The target was the antitoxin Xre/MbcA/ParS-like toxin-binding domain-containing protein from Betaproteobacteria.

Target sequence: MVGSELIVQRVEGKLAKKHSIRAQAEADLLRLIEKIIQESGDAESFNASAWLKRWLAAPNPALNAATPNSYMGTKEGRSLVAGLLEKMQSGAFA

Starting antibody Fv, with heavy chain (HC) and light chain (LC) each numbered sequentially: VH: QVQLQQSGAELVKPGASVKLSCKASGYTFTKYVINWVRQRPEQGLEWIGWIDPKDGSTQYNEKFKGKATLTTDTSSSTAYMQLSRLTSEDSAVYFCARPKSFYALAYWGQGTLVTVSA VL: DIVMTQSPATLSVTPGDRVSLSCRASQSVYDDLHWYQQKSHESPRLLIKYASALLSGIPSRFSGSGSGSDFTLSINSVEPEDVGVYYCQNVRTYPYTFGAGTKLELK

This is the structural model for those sequences.
Amino acid sequence: MVGSELIVQRVEGKLAKKHSIRAQAEADLLRLIEKIIQESGDAESFNASAWLKRWLAAPNPALNAATPNSYMGTKEGRSLVAGLLEKMQSGAFA
Amino acid sequence: QVQLQQSGAELVKPGASVKLSCKASGYTFTKYVINWVRQRPEQGLEWIGWIDPKDGSTQYNEKFKGKATLTTDTSSSTAYMQLSRLTSEDSAVYFCARPKSFYALAYWGQGTLVTVSA
Amino acid sequence: DIVMTQSPATLSVTPGDRVSLSCRASQSVYDDLHWYQQKSHESPRLLIKYASALLSGIPSRFSGSGSGSDFTLSINSVEPEDVGVYYCQNVRTYPYTFGAGTKLELK
Repeated sequence: MVGSELIVQRVEGKLAKKHSIRAQAEADLLRLIEKIIQESGDAESFNASAWLKRWLAAPNPALNAATPNSYMGTKEGRSLVAGLLEKMQSGAFA
Repeated sequence: QVQLQQSGAELVKPGASVKLSCKASGYTFTKYVINWVRQRPEQGLEWIGWIDPKDGSTQYNEKFKGKATLTTDTSSSTAYMQLSRLTSEDSAVYFCARPKSFYALAYWGQGTLVTVSA
Repeated sequence: DIVMTQSPATLSVTPGDRVSLSCRASQSVYDDLHWYQQKSHESPRLLIKYASALLSGIPSRFSGSGSGSDFTLSINSVEPEDVGVYYCQNVRTYPYTFGAGTKLELK
């Protein structure tokens, strides 16, 4: 086994897994938003995917003006972001 | 369906306290926060704060800290606002309101008139 | 606190007119702004959330536009039933301040 080729495969595997975890987390957030919209009856006039992209990219006062996107790289950060969004379901901001 | 029924008009003296109620029906009470909004004559709408019936957490407009105290009784699906040390500046209509999605106040009570008169 | 400045204070119109109501924030609220209508002796009614998303059941003659600090509520053909006061609200940062309102009245 060639050590340099194995190292490259490990790095590529870690990057792919990281992107997959991130993508799944974003999909879970979108499903949460869609549930909120369905329960509220707003689906006809609200683009949940576009809203989520803007929300993830915008500075958030609850995060000391950091973006939710900046937290998505760690498990703890993803849990924090999901918790903020869940508070929006009730109308509470953290 | 969703209904917020507020308590009746109050006539109170300066220095007194009053406790306003907002009875919710038509939804799971603990699922949404209850907001309170003041409307003084000619002054428009002022956000007072919200309470989350799920865990009792609150957020207040700093202007109303010490003036307003928000509580709930989940067994009766009722939110309360106590206003203390009343002055004539507190004479207003007070609304309770519930968000629909994304903190947009879609459901409003009918308002409670509070008149503070010497 | 974010100050929401609405103009004009009063707008006198004829049914069928196209009208625009202005709301300006003292600092950016991004698109975190809602519009409400309040008719005489009634509770406020939510019209538009997040600057431009029209609520279900609101007539399509209403629309919202803008982002950042300059926002517009438009009515493309005013009806007599549209008489009332229109408020914008900041929902970006606490406190969730309202504008002073624009009164829409018939000539």

All structures were modelled, and whether a substitution strengthened, weakened or preserved binding was likewise computed, not measured.

The first trial placed HC Y32E in CDR-H1 of the starting design, which served as the first incumbent. Should Y32E be made, recognition of the target was predicted to deteriorate severely. Tyr32 had packed against Ser90 in the target's C-terminal loop. With Glu32, the model no longer placed the residue at the interface with any confidence. A likely reason is that a negative charge replaced an aromatic ring close to the target's own acidic Glu39. Tyr32 was kept.

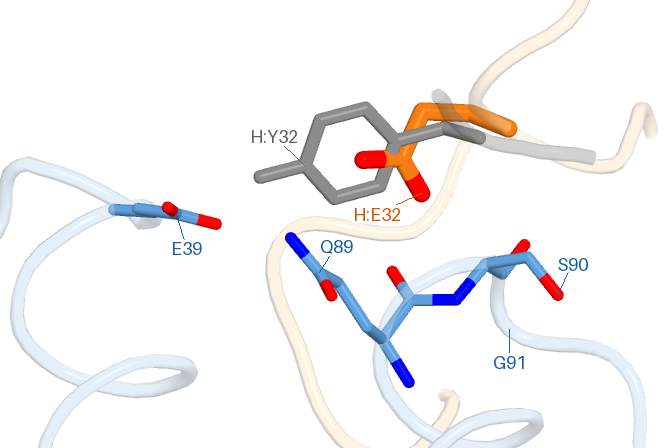
Close-up of HC Y32E with target residues Glu39, Gln89, Ser90 and Gly91; the old side chain is gray, the new one orange and the target's residues blue. Dashes in these pictures mark polar contacts in a single prediction; only those that persist from model to model count as bonds in the text.

The second trial tested HC K100T in CDR-H3. According to the prediction, the K100T variant bound the target better than the incumbent, and the substitution was carried forward. The Lys100 side chain had hydrogen-bonded to the backbone of Ser40 and lain against Ser40 and Asp42; Thr100 touched only Asp42. Elsewhere, HC Ser101 gained a side-chain hydrogen bond to the backbone of Gln89, and HC Tyr107 gained one to Asp42, while HC Lys31 lost its salt bridge with Glu39 and HC Val33 lost its packing on Ser90 and Gly91. The local contacts became poorer, so the gain may have come from the neighbouring CDR-H3 residues.

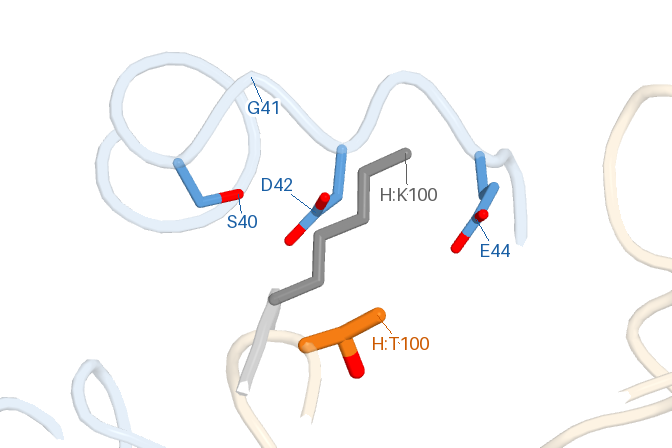
Close-up of HC K100T with target residues Ser40, Gly41, Asp42 and Glu44.

The third trial returned to CDR-H1 with HC Y32W. The Y32W variant was built from the incumbent. Toward the target, it was predicted to be by far the weaker binder. In the incumbent, the Tyr32 side chain now hydrogen-bonded to the backbone of Ser40 as well as packing on Ser90. Trp32 had no dependable modelled position. Since aromaticity was preserved, the greater bulk of tryptophan was the probable difficulty. Tyr32 stayed in place.

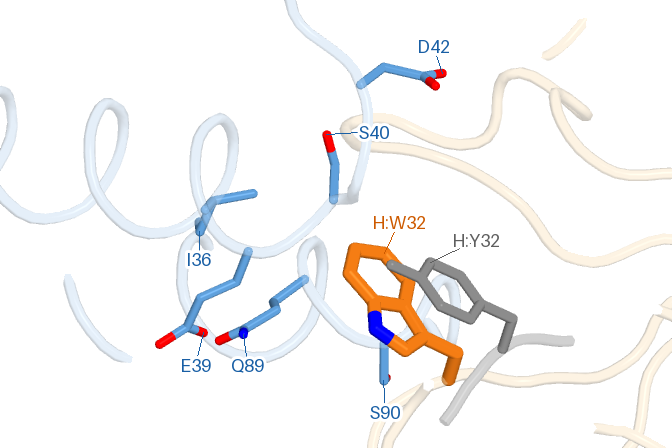
Close-up of HC Y32W with target residues Ile36, Glu39, Ser40, Asp42, Gln89 and Ser90.

The fourth trial made LC D31E in CDR-L1. Computed for D31E: tighter binding to the target than the incumbent's. Glu31 was therefore retained. Asp31 had both packed on the target's Arg54 and formed a salt bridge with it; Glu31 kept the packing, but the salt bridge was no longer registered. Elsewhere, HC Tyr107 gained packing on Asp42, whereas HC Phe102 lost contact with Ile37 and LC Lys49 with Glu44. The negative charge facing Arg54 was conserved, but these contacts do not explain the improvement.

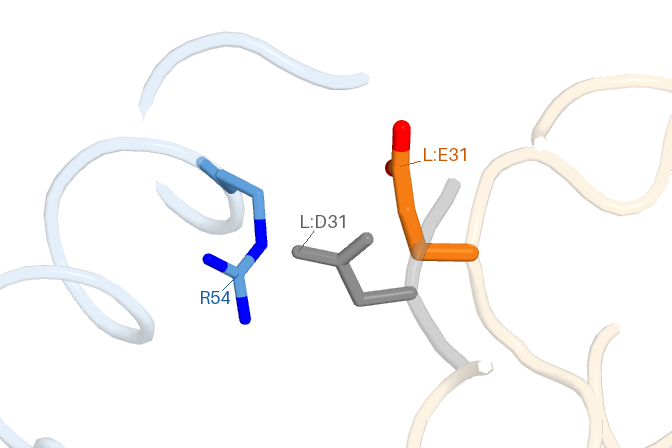
Close-up of LC D31E with target residue Arg54.

The fifth trial introduced HC Y103T in CDR-H3. Should Y103T be made, recognition of the target was predicted to deteriorate. Tyr103 had packed on Gly91, Phe93 and Ala94; Thr103 kept the last two but lost Gly91. Other changes were mixed: HC Lys31 and LC Lys49 gained salt bridges with Glu39 and Asp42, while HC Arg98 lost its own with Asp42 and HC Tyr107 lost its hydrogen bond there. The small threonine probably offered too little surface to Phe93 and its neighbours. Tyr103 was kept.

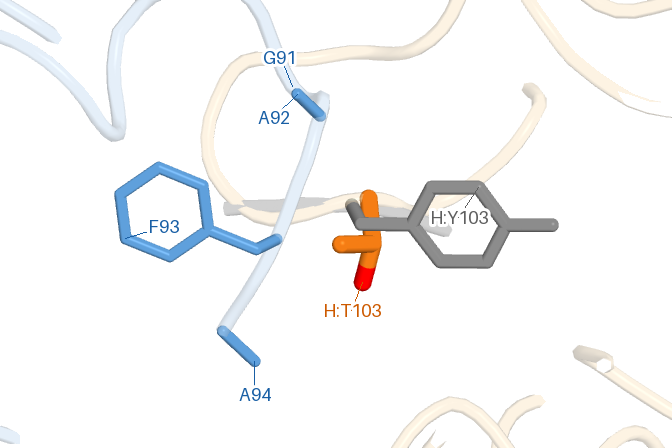
Close-up of HC Y103T with target residues Gly91, Ala92, Phe93 and Ala94.

The sixth trial tried LC Y50E in CDR-L2. According to the prediction, the Y50E variant bound the target far worse than the incumbent. Tyr50 had rested on Trp51, in a target helix, and on Ala94 near the C-terminus. No reliable placement was modelled for Glu50. A charged side chain was probably a poor substitute for an aromatic one against this largely nonpolar surface. Tyr50 remained.

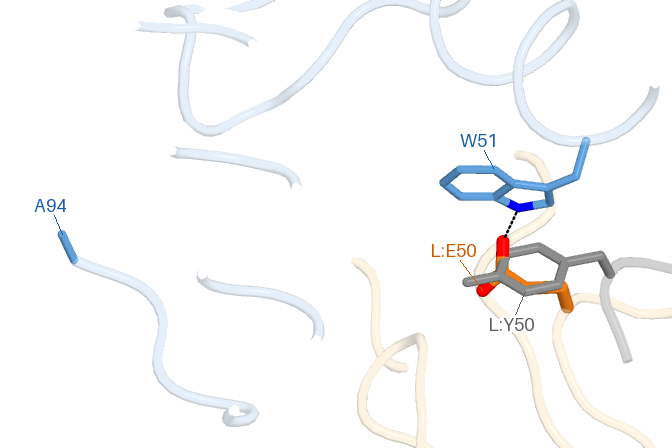
Close-up of LC Y50E with target residues Trp51 and Ala94.

The seventh trial substituted the threonine acquired earlier in CDR-H3: HC T100I. The T100I variant was built from the incumbent. Toward the target, it was predicted to be much the weaker binder. Thr100 had by then come to pack on Glu44; Ile100 packed instead on Ser40 and Asp42. HC Trp50 lost its side-chain hydrogen bond to the backbone of Ala92, and HC Arg98 its salt bridge with Asp42, although HC Lys31 gained a salt bridge with Glu39. A greasy side chain was likely ill suited to these polar and acidic surroundings. Thr100 was kept.

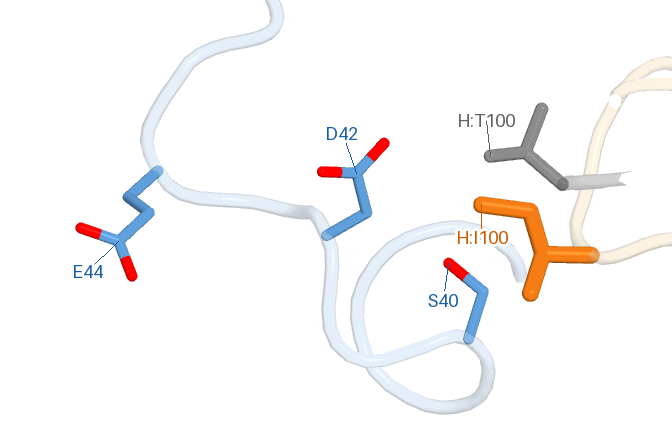
Close-up of HC T100I with target residues Ser40, Asp42 and Glu44.

The eighth trial revisited CDR-H3 with HC Y103L. Computed for Y103L: far weaker binding to the target. Leu103 preserved the packing on Gly91 and Phe93 but not on Ala94. The hydrogen bond from HC Trp50 to the Ala92 backbone, the salt bridge between HC Arg98 and Asp42, and the packing of HC Pro99 on Gly91 were also lost. Like threonine, leucine lacks an aromatic ring, which may be what this position required; why leucine fared worse than threonine is not clear from the contacts. Tyr103 was retained.

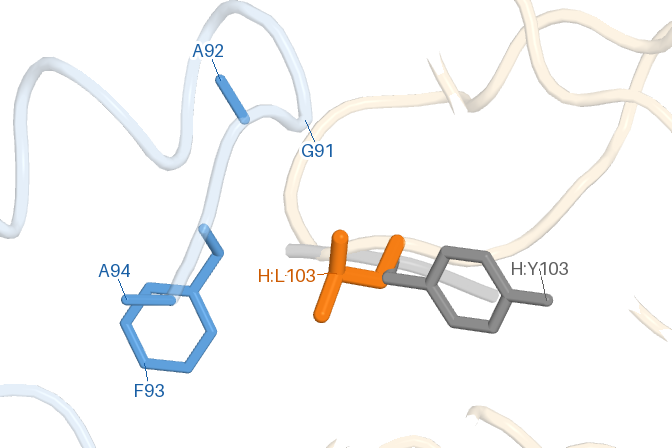
Close-up of HC Y103L with target residues Gly91, Ala92, Phe93 and Ala94.

The ninth trial examined LC K49H, in the framework beside CDR-L2. Should K49H be made, recognition of the target was predicted to continue essentially unaltered. Lys49 had formed a salt bridge with Glu44, whereas His49 packed on Phe46, as LC Tyr50 now did too. HC Lys31 lost its hydrogen bond to the backbone of Glu39. The new contacts with Phe46 may have offset the lost salt bridge. Without a predicted advantage, the substitution was not adopted, and Lys49 stayed.

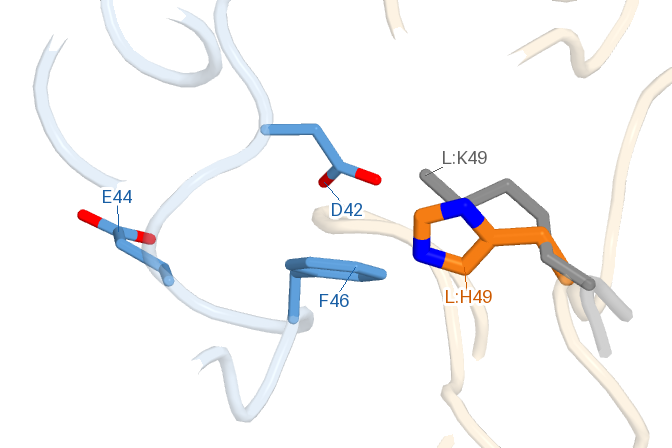
Close-up of LC K49H with target residues Asp42, Glu44 and Phe46.

The tenth trial made LC Y96W in CDR-L3. According to the prediction, the Y96W variant bound the target far worse than the incumbent. Tyr96 had packed on Phe93, and its side chain had hydrogen-bonded to the backbone of Ala94. Trp96 kept only a marginal contact with Ala94. HC Trp50 and HC Arg98 also lost their polar contacts with Ala92 and Asp42. Tryptophan was probably too large to take tyrosine's place here. Tyr96 was kept.

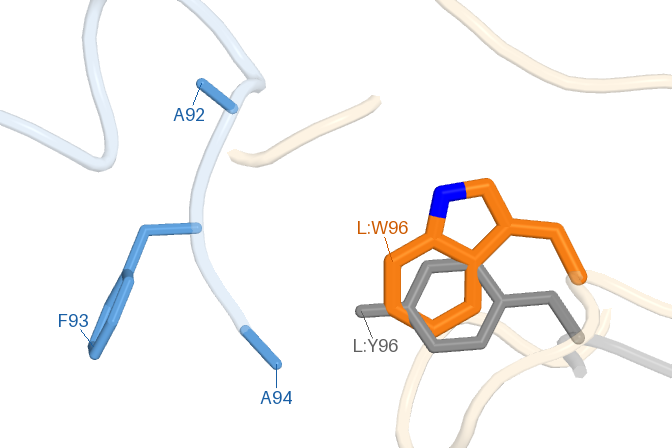
Close-up of LC Y96W with target residues Ala92, Phe93 and Ala94.

The eleventh trial placed HC K31D in CDR-H1. The K31D variant was built from the incumbent. Toward the target, it was predicted to be by far the weaker binder. The Lys31 side chain had hydrogen-bonded to the backbone of Glu39, at the end of a target helix. Asp31 could not be positioned with confidence. Repulsion between the new aspartate and the acidic Glu39 is a plausible cause. Lys31 remained.

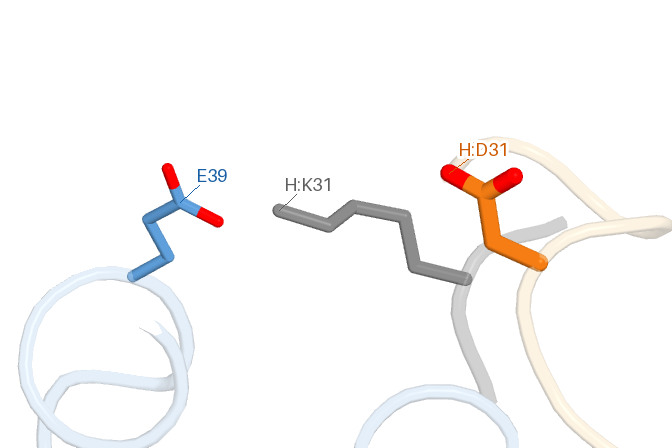
Close-up of HC K31D with target residue Glu39.

The twelfth trial tested HC V33K, also in CDR-H1. Computed for V33K: far weaker binding to the target. Val33 had joined its backbone to that of Ser90 by a hydrogen bond and packed its side chain on Ala92. The model gave no trustworthy position for Lys33. A long, charged side chain was probably unsuited to a place where a compact nonpolar one had met alanine. Val33 was retained.

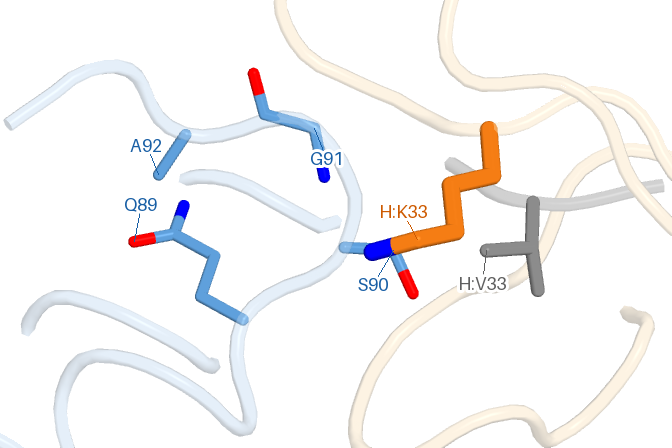
Close-up of HC V33K with target residues Gln89, Ser90, Gly91 and Ala92.

The thirteenth trial made HC Y32F in CDR-H1. Should Y32F be made, recognition of the target was predicted to improve. Phe32 accordingly entered the incumbent. The hydrogen bond from the Tyr32 side chain to the Ser40 backbone disappeared, but packing on Ser40 and Ser90 persisted. The hydroxyl group thus appeared dispensable, and an aromatic ring of this size seemed to be what the site favored.

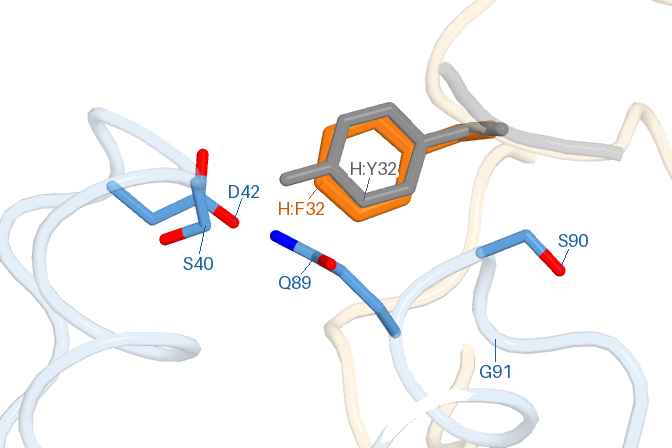
Close-up of HC Y32F with target residues Ser40, Asp42, Gln89, Ser90 and Gly91.

The fourteenth trial introduced LC R92E in CDR-L3. According to the prediction, the R92E variant bound the target far worse than the incumbent. The Arg92 side chain had hydrogen-bonded to the backbone of Pro59 and packed on Pro61, both in a target loop. Glu92 found no convincing modelled position. Its shorter side chain and opposite charge probably could not replace arginine's contacts. Arg92 was kept.

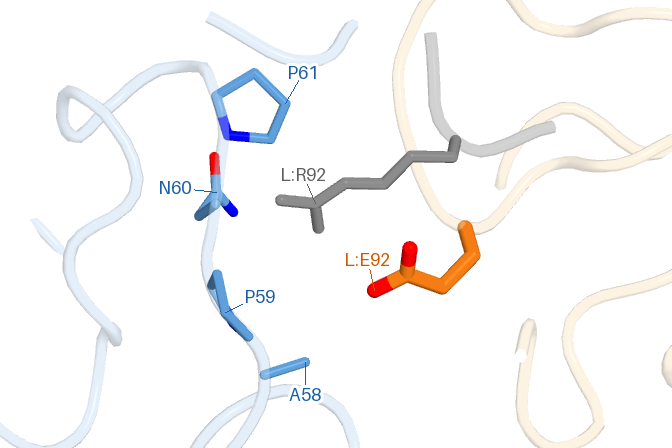
Close-up of LC R92E with target residues Ala58, Pro59, Asn60 and Pro61.

The fifteenth trial tested HC R98S, at the start of CDR-H3. The R98S variant was built from the incumbent. Toward the target, it was predicted to be much the weaker binder. Arg98 had formed a salt bridge with Asp42; Ser98 was not confidently placed. Serine carries no charge with which to answer Asp42, which probably accounts for at least part of the loss. Arg98 stayed.

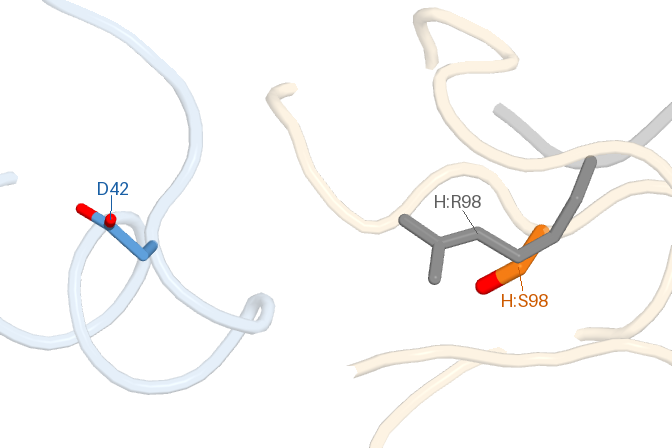
Close-up of HC R98S with target residue Asp42.

The sixteenth trial made LC T93V in CDR-L3. Computed for T93V: practically unaltered binding to the target. Thr93 had made only slight contact with Pro61, while Val93 packed on it more fully. The added nonpolar contact seemingly counted for little at this position. The substitution was not adopted, and Thr93 remained.

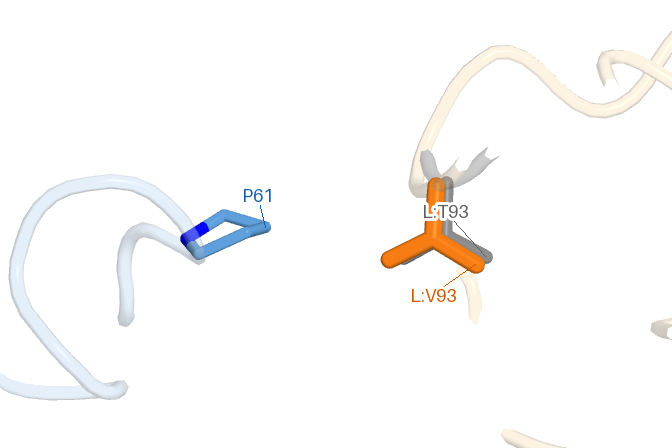
Close-up of LC T93V with target residue Pro61.

The overall best design was therefore the incumbent left by the thirteenth trial, carrying HC Y32F, HC K100T and LC D31E. It was predicted to bind far better than the starting design.

Final design: VH: QVQLQQSGAELVKPGASVKLSCKASGYTFTKFVINWVRQRPEQGLEWIGWIDPKDGSTQYNEKFKGKATLTTDTSSSTAYMQLSRLTSEDSAVYFCARPTSFYALAYWGQGTLVTVSA VL: DIVMTQSPATLSVTPGDRVSLSCRASQSVYEDLHWYQQKSHESPRLLIKYASALLSGIPSRFSGSGSGSDFTLSINSVEPEDVGVYYCQNVRTYPYTFGAGTKLELK

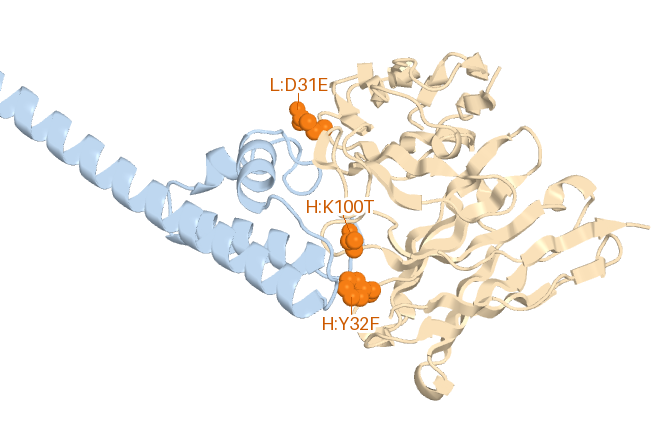
The whole final complex, with the target pale blue, the binder pale orange and the side chains that differ from the start shown as orange spheres.

Taken together, the predictions favored a binder that set aromatic side chains against the target's C-terminal loop and matched charges around its acidic patch. Tyrosine was preferred at HC 103 and LC 96, facing Phe93 and its neighbours, and at LC 50, against Trp51 and Ala94. Threonine and leucine were poorer at HC 103, as was tryptophan at LC 96 and glutamate at LC 50. HC 32 favored phenylalanine over tyrosine, with tryptophan and glutamate far behind, while HC 33 favored a small nonpolar residue over lysine.

Near Glu39 and Asp42, positive charge was favored at HC 31 and HC 98. It was not favored everywhere in that region: at HC 100, threonine surpassed both lysine and isoleucine. On the light chain, Arg92 suited the Pro59 to Pro61 loop, and an acidic residue at position 31 faced Arg54, with glutamate preferred to aspartate for reasons the contacts leave open. LC 49 and LC 93 tolerated the single replacements tried. The substitutions to avoid, as far as these predictions reach, were acidic residues at HC 31, HC 32, LC 50 and LC 92, loss of the charge at HC 98, and tryptophan in place of the smaller aromatics at HC 32 and LC 96.